Changing an antibody interface against a copper ion binding protein

The target is the copper ion binding protein from Granulicatella: MIKEFKVEGLKCSGCAKAVENAVSAVEGVEKASVDFEAKKLTVEFLQDKAEEQKIIEAVSKAGYQAELA

The starting antibody Fv, with heavy (H:) and light (L:) chains each numbered sequentially, is: VH: EVQLVESGGGLVQPGGSLRLSCAASGFTSSTPFMHWVRQAPGKGLEWVASINSLAGITSYADSVKGRFTISADTSKNTAYLQMNSLRAEDTAVYYCAREEFGTNPLGDSSDSYIAYWGQGTLVTVSS VL: DIQMTQSPSSLSASVGDRVTITCRASQSISSYLAWYQQKPGKAPKLLIYSASRLQSGVPSRFSGSRSGTDFTLTISSLQPEDFATYYCQQDRSLPFTFGQGTKVEIK

In silico complex, binder last:
Amino acid sequence: MIKEFKVEGLKCSGCAKAVENAVSAVEGVEKASVDFEAKKLTVEFLQDKAEEQKIIEAVSKAGYQAELA
Amino acid sequence: EVQLVESGGGLVQPGGSLRLSCAASGFTSSTPFMHWVRQAPGKGLEWVASINSLAGITSYADSVKGRFTISADTSKNTAYLQMNSLRAEDTAVYYCAREEFGTNPLGDSSDSYIAYWGQGTLVTVSS
Amino acid sequence: DIQMTQSPSSLSASVGDRVTITCRASQSISSYLAWYQQKPGKAPKLLIYSASRLQSGVPSRFSGSRSGTDFTLTISSLQPEDFATYYCQQDRSLPFTFGQGTKVEIK
Repeated sequence: MIKEFKVEGLKCSGCAKAVENAVSAVEGVEKASVDFEAKKLTVEFLQDKAEEQKIIEAVSKAGYQAELA
Repeated sequence: EVQLVESGGGLVQPGGSLRLSCAASGFTSSTPFMHWVRQAPGKGLEWVASINSLAGITSYADSVKGRFTISADTSKNTAYLQMNSLRAEDTAVYYCAREEFGTNPLGDSSDSYIAYWGQGTLVTVSS
Repeated sequence: DIQMTQSPSSLSASVGDRVTITCRASQSISSYLAWYQQKPGKAPKLLIYSASRLQSGVPSRFSGSRSGTDFTLTISSLQPEDFATYYCQQDRSLPFTFGQGTKVEIK
């Protein structure tokens, strides 16, 4: 299952990597990818293992903000 | 209720060092970046450095790379700018600035933006 | 490098006039543009964010608009307290860059 999020606070490519790393560590996430130019996070889940709120929380703990697109 | 207060400015000789502080209070949410922006006397605004301490991200203007170091102590809500090898062209009022995340009740996102500025601290680099 | 070209560099106007200040980005910045007001000896104050959104507490005579890479700040009816210098700033990406400023003088 694939979900897309708008990410706020991305001001450089290093920001994108920080968000990818934080989201990839969430249980049930198979792949996390940030497109810096689009300010967009794409997350691949293992079935319904990871919930959208856990992604939002992980991004918040990394110092950014996400909302479902 | 929100406030940013800079301190640490002063007169210093070329080649000297200063450490600026920016103390934040009244903020209820973590924001992604704190910034230093400077303004030379009679001139425009110039971005100097940024930090997102939660992400471990720092960034510097080319004019200050290798000489200035931005840091933060999140437990004190304080950002710092360590300025080494100061030059006459570093003479400016230094502002700290803080972003706010956008909110969108209609579901359209907005990005973060600089919403808050301190009153600035003057750094004068002169023989 | 995203360069911001602001015009005019200064203007004089009477109370009640409509004032327009423009800013052009050297490349697309979407709507990631802010407008600031700065009075002598004071810090900048945010007026407009995201090109057209009015910051809380800012009078409604201020507005912002975008056409491609051209951005406009408008003061619909200039007031005596609007004597200040105005700056645009792109906040799409670091390094942040500012226009050179527009000084508005009241006759």

Every structure and every change in binding here is predicted, not measured.

1. The bottom line on H:S112E with L:R92E is poorer predicted binding than the starting design, our first reference. In CDR-L3, L:E92 trades the arginine's salt bridge and hydrogen bond with target E37 for a salt bridge with target K39. In CDR-H3, H:E112 bonds to the backbone of target G9 instead of K11, while neighbouring H:D111 loses its bonds to both. The new contacts apparently fail to repay the losses, and the reference stands.

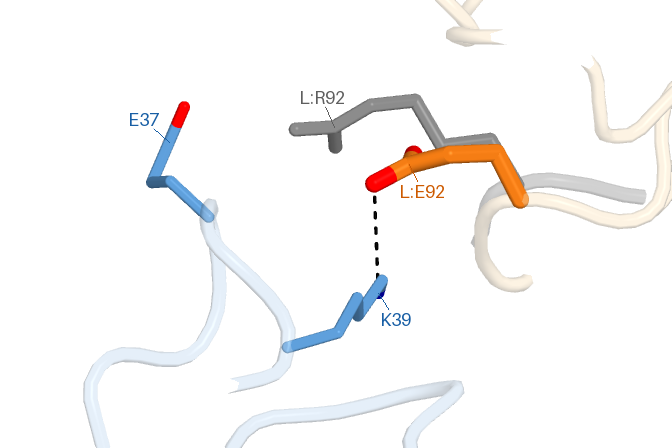
L:R92E beside target E37 and K39, with the old side chain gray, the new one orange and target residues blue. The close-ups each come from a single predicted structure, whose polar contacts are dashed; the discussion ignores those that don't recur across predictions.

2. Following H:E99R, the complex is predicted to be far less stable. The original CDR-H3 glutamate only grazes target K11, and the arginine variant cannot be placed reliably on the target. Reversing the charge near a lysine plausibly turns attraction into repulsion, so even a marginal contact deserves care.

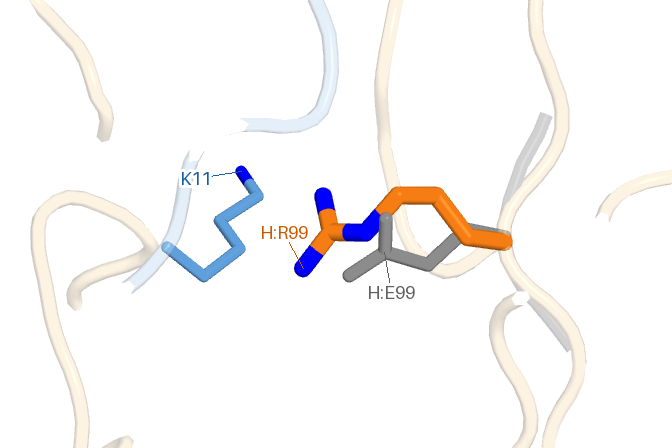
H:E99R overlaid on the reference pose, near target K11.

3. All told, the H:G102S variant is expected to bind much more weakly. The glycine backbone in CDR-H3 hydrogen-bonds to target E8, whereas serine makes no lasting contact, and L:S93 also comes away from target F36. Glycine fits tight spaces and adopts backbone angles that other residues resist, and this loop may need either property.

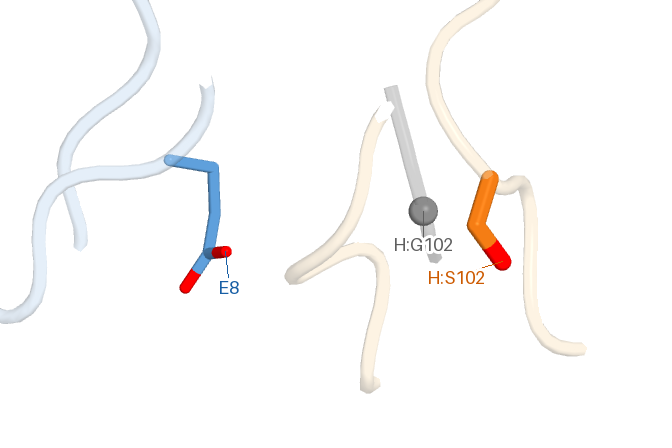
H:G102S with target E8.

4. In the H:L54D variant, the modelled bond with the target is far weaker than in the reference. The CDR-H2 leucine rests against target G63; with aspartate, no dependable binding arrangement emerges. A glycine surface offers no countercharge, so it probably suits a nonpolar cover better than a carboxylate that must shed water.

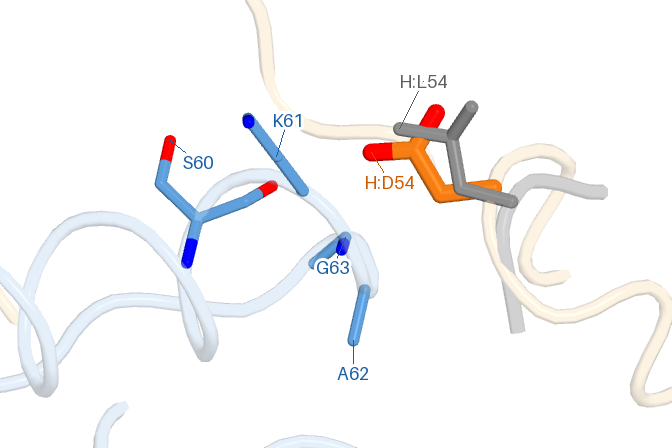
H:L54D superimposed on the reference pose, with target S60, K61, A62 and G63.

5. With L:S93R, predicted binding goes down sharply. The small CDR-L3 serine lies against target F36, while the arginine variant's position on the target is uncertain. A long, positive side chain may be hard to accommodate here, with target K11 nearby, though no new contacts are available to confirm this.

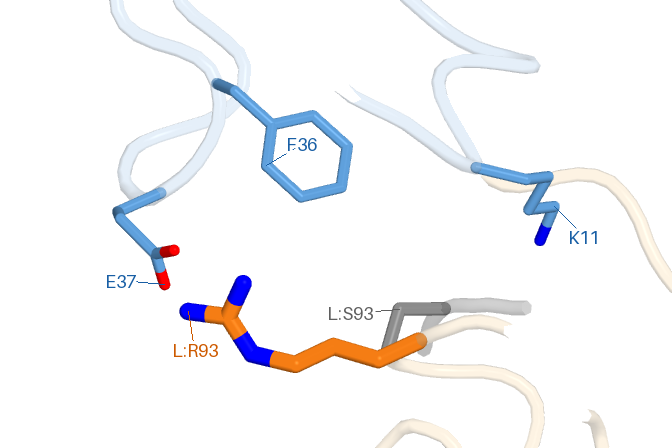
L:S93R set on the reference pose, with target K11, F36 and E37.

6. The verdict on H:G102Y is much poorer computed binding. Tyrosine replaces the glycine whose backbone bonds to target E8, and the resulting complex is too uncertain to interpret. Since both small serine and bulky tyrosine fare badly, the trouble may lie in having a side chain here at all.

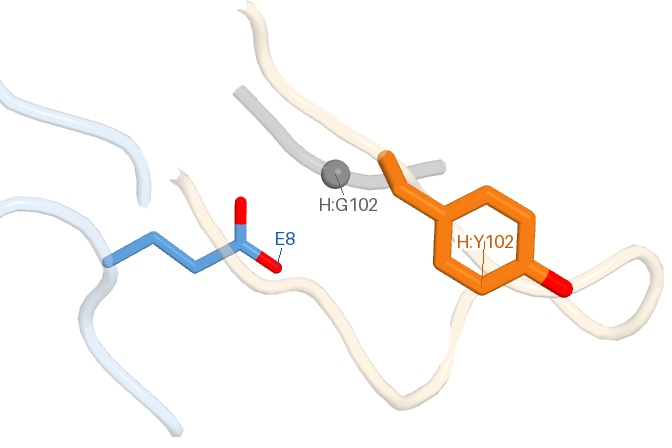
H:G102Y overlaid on the reference pose, beside target E8.

7. Following H:D111E and L:D91W, the modelled complex is far less stable. In the reference, H:D111 touches target E8, hydrogen-bonds to the G9 backbone and forms a salt bridge with K11, which also bonds to the backbone of L:D91. The variant finds no convincing placement. Enlarging two residues around one lysine could crowd it, but their effects cannot be separated.

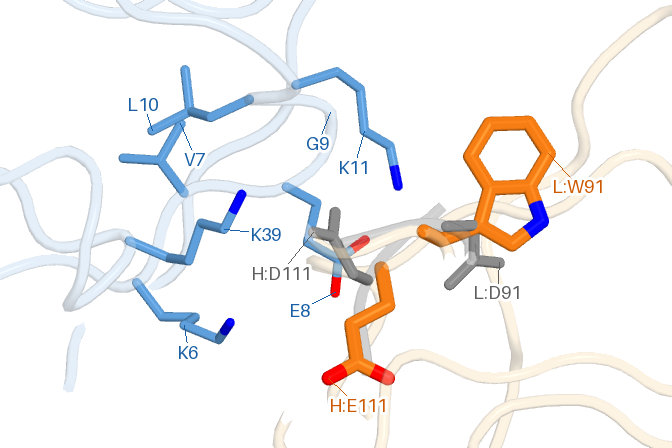
H:D111E and L:D91W on the reference pose, with target K6 through K11 and K39.

8. Taken together, L:S93Q and L:L94F give a variant predicted to bind more strongly. L:Q93 still lies against target F36. L:F94 keeps the leucine's packing and backbone-to-backbone hydrogen bond with target K11 and also reaches target C12, while H:S112 gains a hydrogen bond to K11. The broader aromatic surface may fit this target loop more fully, although glutamine could contribute too. Both substitutions are carried forward in the new reference.

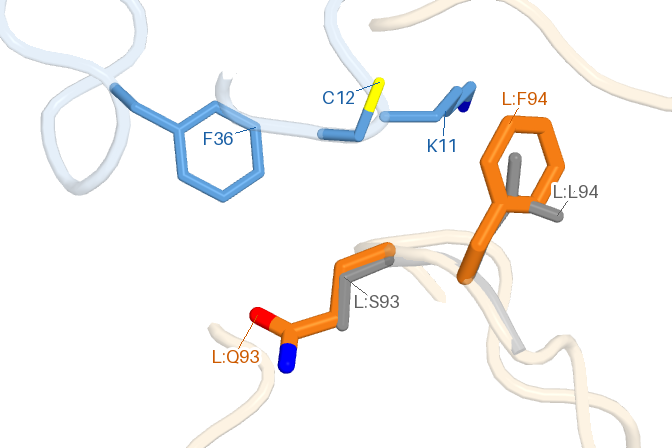
L:S93Q and L:L94F with target K11, C12 and F36.

9. With H:S109P and L:D91Q, the computed hold on the target is far weaker than in the new reference. H:S109 only brushes target K6, and proline has no persistent contact. L:Q91 keeps the backbone bond to target K11, and H:E99 gains a salt bridge to that lysine. However, H:N52 and H:A55 lose their bonds to the target backbone at G63 and A62, and H:D111 leaves target E8. Such scattered losses suggest that the antibody shifts on its site.

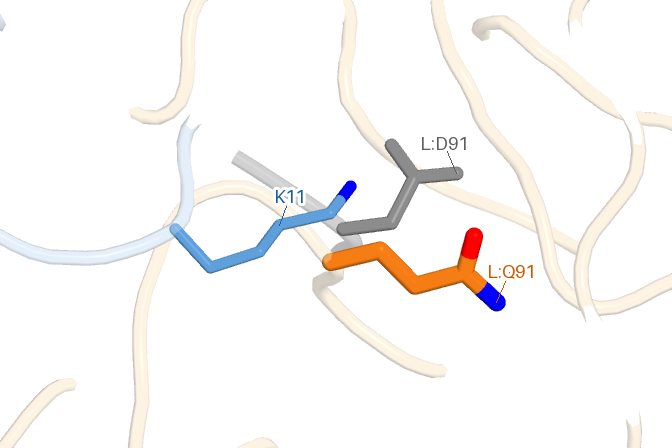
L:D91Q next to target K11.

10. Under H:F101S, expected binding drops steeply. The CDR-H3 phenylalanine packs against target E8, Y64 and Q65, linking two stretches of the target, and serine maintains none of this. The H:A55 backbone bond to target A62 and the L:Q93 contact with target F36 also disappear. The ring therefore looks like an anchor that helps seat other loops.

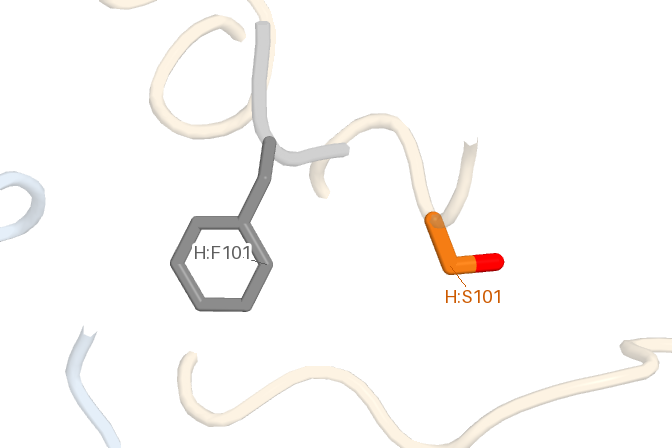
H:F101S, with the earlier binder laid onto the new pose and no target residue close enough to draw.

11. The net result of H:F33E with L:D91S is much poorer predicted binding. H:F33 in CDR-H1 ordinarily presses against target K11 and C15, and the L:D91 backbone bonds to K11. The variant has no trustworthy docking geometry. Glutamate might seem a natural partner for lysine, but lysine also has a hydrocarbon stem that a ring can cover. Losing that cover is one possible cause, and the light-chain substitution is another.

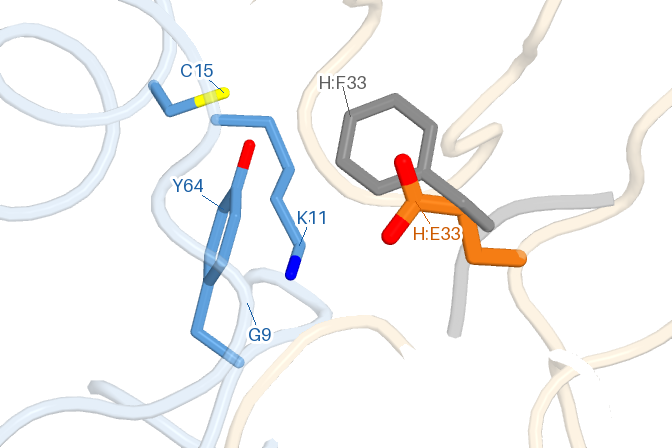
H:F33E placed on the reference pose, with target G9, K11, C15 and Y64.

12. After H:P32L and H:G102A, the complex is expected to be far less stable. H:P32 in CDR-H1 scarcely reaches target G63, while H:G102 supplies its backbone bond to target E8; where their replacements sit is unresolved. The result fits a need for glycine at H:102, although removing proline could also loosen CDR-H1.

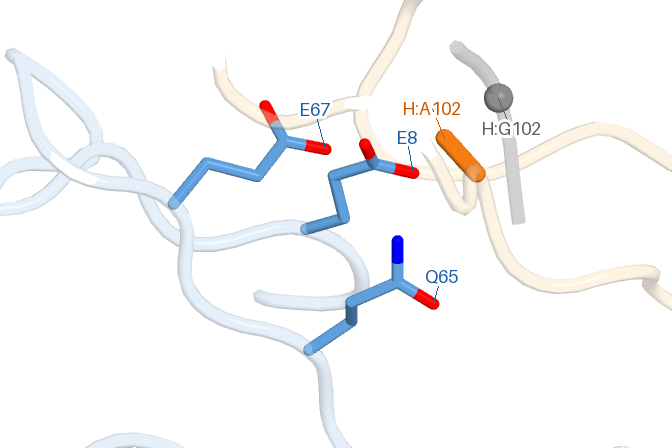
H:G102A superimposed on the reference pose, with target E8, Q65 and E67.

13. Overall, the variant with L:R92N and L:F96Y is modelled to bind more strongly. L:N92 gives up the arginine's bonds to target E37 but retains the backbone bond to target K39. L:Y96 still packs against target K11 and now hydrogen-bonds to it too, while L:F94 loses touch with target C12. Adding a hydroxyl while keeping the ring is a plausible source of the gain, though the pair does not isolate it. This design becomes the reference.

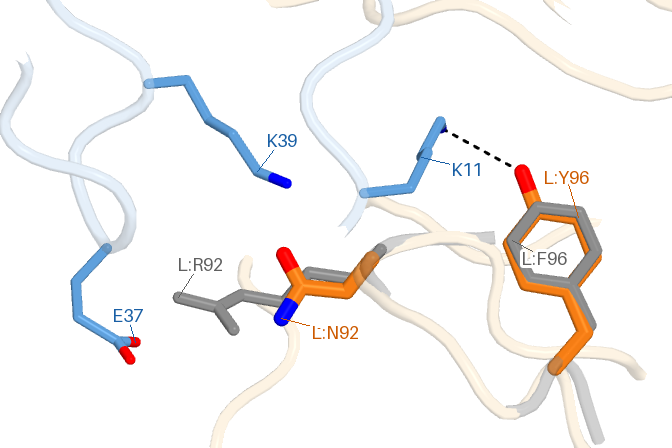
L:R92N and L:F96Y with target K11, E37 and K39.

14. In the variant with H:F33L and H:L54K, the predicted association is far weaker than in the reference. The substitutions remove the ring that meets target K11 and C15 and the leucine that covers target G63, leaving no well-defined complex. Both charges have now fared badly at H:54, which suggests a nonpolar preference, but the smaller side chain at H:33 may share the blame.

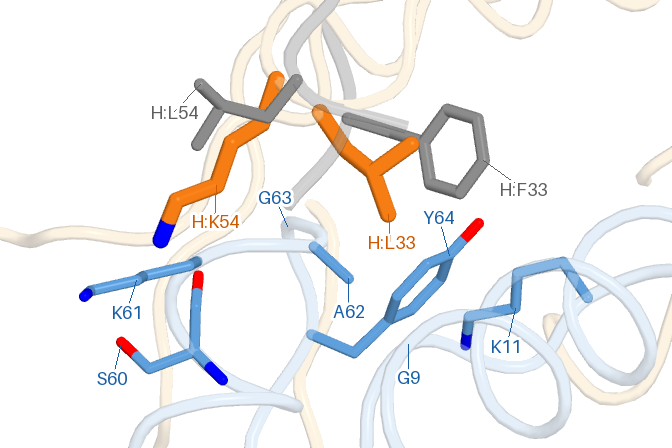
H:F33L and H:L54K on the reference pose, with target G9, K11 and S60 through Y64.

15. With H:N52S and H:D111Y, computed binding goes down. H:S52 loses the asparagine's hydrogen bond to the target G63 backbone. H:Y111 merely skims target E8, where aspartate bonds to target G9 and forms salt bridges with K11 and K39. New contacts appear, including a salt bridge from H:E99 to target K11, but H:A55, H:G102 and H:S110 lose backbone bonds to the target. The rearrangement seems a poor trade, and neither substitution is kept.

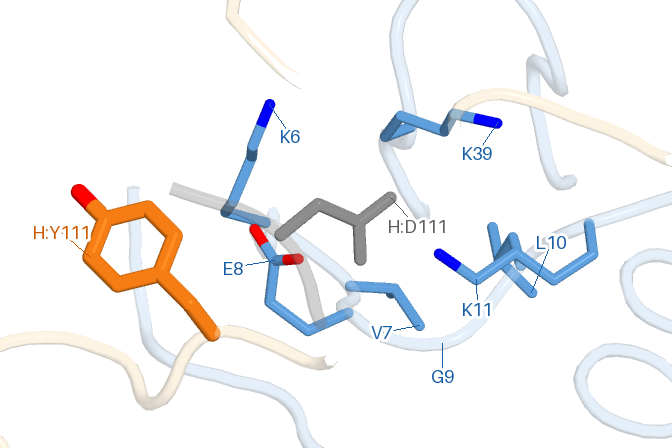
H:D111Y with target K6 through K11 and K39.

16. The bottom line on H:D111G is improved predicted binding. Glycine surrenders the bond to target G9 and the salt bridges with K11 and K39, and instead bonds to target E8 through its backbone. H:S109 and H:S112 now pack against E8, and H:L54 reaches target A62, although H:G102, H:S110 and H:S112 lose hydrogen bonds. Removing the side chain may let CDR-H3 settle around E8 in a way that outweighs the lost charge pairs. H:G111 joins the reference.

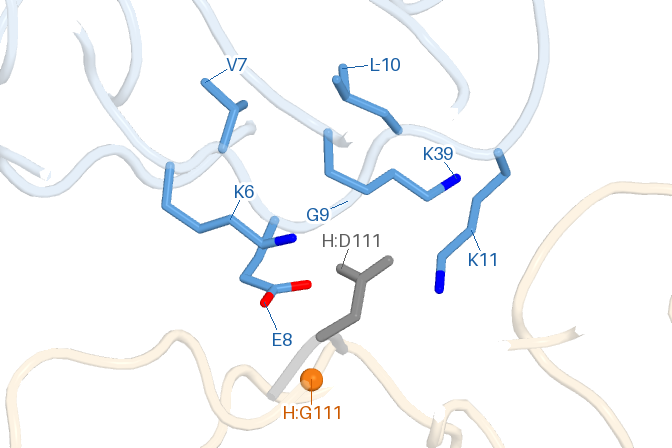
H:D111G with target K6 through K11 and K39.

17. Following L:L94's replacement by aspartate in place of the current phenylalanine (L:F94D), the computed complex is much less stable. Aspartate preserves the backbone-to-backbone bond with target K11 and touches target C12, but lacks the ring's packing against K11. H:F33 also comes off that lysine, and H:S112 and L:Y32 lose contacts with target E8, despite some gains elsewhere. Nonpolar cover for K11 appears to be worth more here than an opposite charge.

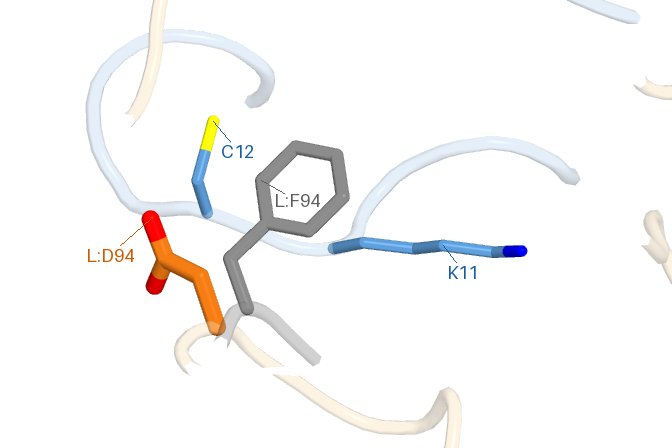
L:F94D beside target K11 and C12.

18. All told, the variant with L:N92V and L:Y96N is predicted to bind far more weakly. Valine keeps the backbone bond to target K39, but L:N96 retains neither the tyrosine's packing nor its hydrogen bond with target K11. H:S112 also loses contacts with target E8 and K11, while L:F94 regains target C12. The contacts point to the missing ring as the likelier cause, without clearing valine.

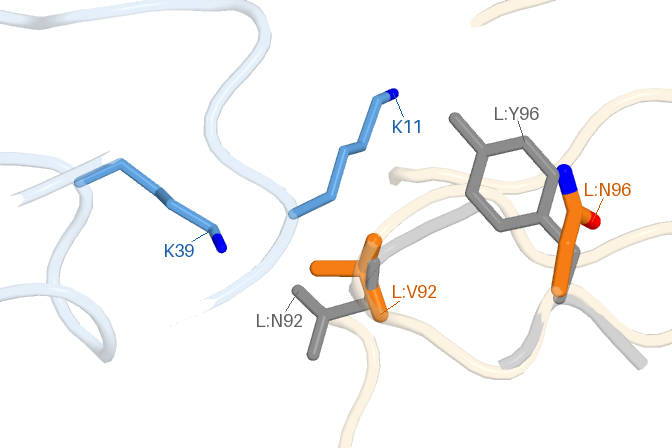
L:N92V and L:Y96N with target K11 and K39.

The best design overall is design 16, which carries H:D111G, L:R92N, L:S93Q, L:L94F and L:F96Y. Its interface is modelled with confidence, and it is predicted to bind far better than the starting antibody.

Its sequence is: VH: EVQLVESGGGLVQPGGSLRLSCAASGFTSSTPFMHWVRQAPGKGLEWVASINSLAGITSYADSVKGRFTISADTSKNTAYLQMNSLRAEDTAVYYCAREEFGTNPLGDSSGSYIAYWGQGTLVTVSS VL: DIQMTQSPSSLSASVGDRVTITCRASQSISSYLAWYQQKPGKAPKLLIYSASRLQSGVPSRFSGSRSGTDFTLTISSLQPEDFATYYCQQDNQFPYTFGQGTKVEIK

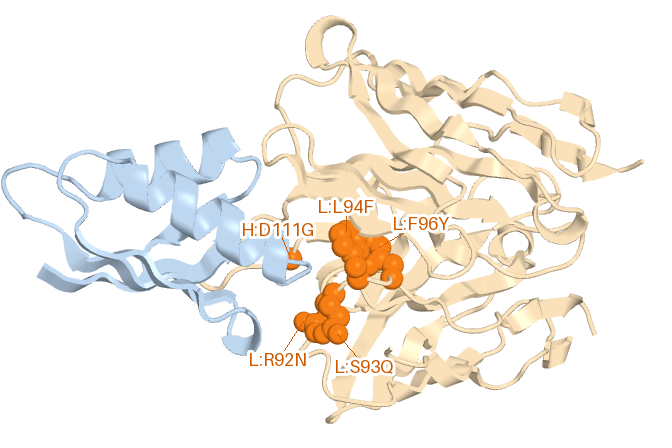
The whole final complex, with the target pale blue, the binder pale orange and side chains that differ from the start as orange spheres.

The predictions favor a binder that surrounds target K11 with aromatic side chains at H:33, L:94 and L:96. Polar partners complete the site: the L:Y96 hydrogen bond, a salt bridge from H:E99, and backbone bonds from H:S112, L:D91 and L:F94. A second anchor is the ring of H:F101 across target E8, Y64 and Q65. Nearby, glycine is favored at H:102 and H:111, probably because it lets CDR-H3 fit around target E8.

Around these anchors, the predictions favor nonpolar leucine at H:54 over target A62 and G63, and accept neutral glutamine at L:93 against target F36. L:92 holds target K39 through its backbone with every side chain tried, and its original salt bridge to target E37 appears dispensable. The light-chain gains come in pairs, so their individual shares remain unknown.

The predictions argue against stripping the anchoring rings, adding a side chain at H:102, placing charge at H:54 or aspartate at L:94, and introducing arginine at H:99 or L:93. Every design that replaces L:D91 also fares badly, though always alongside another substitution. On this target, close packing and loop fit appear to be better guides than simply adding salt bridges.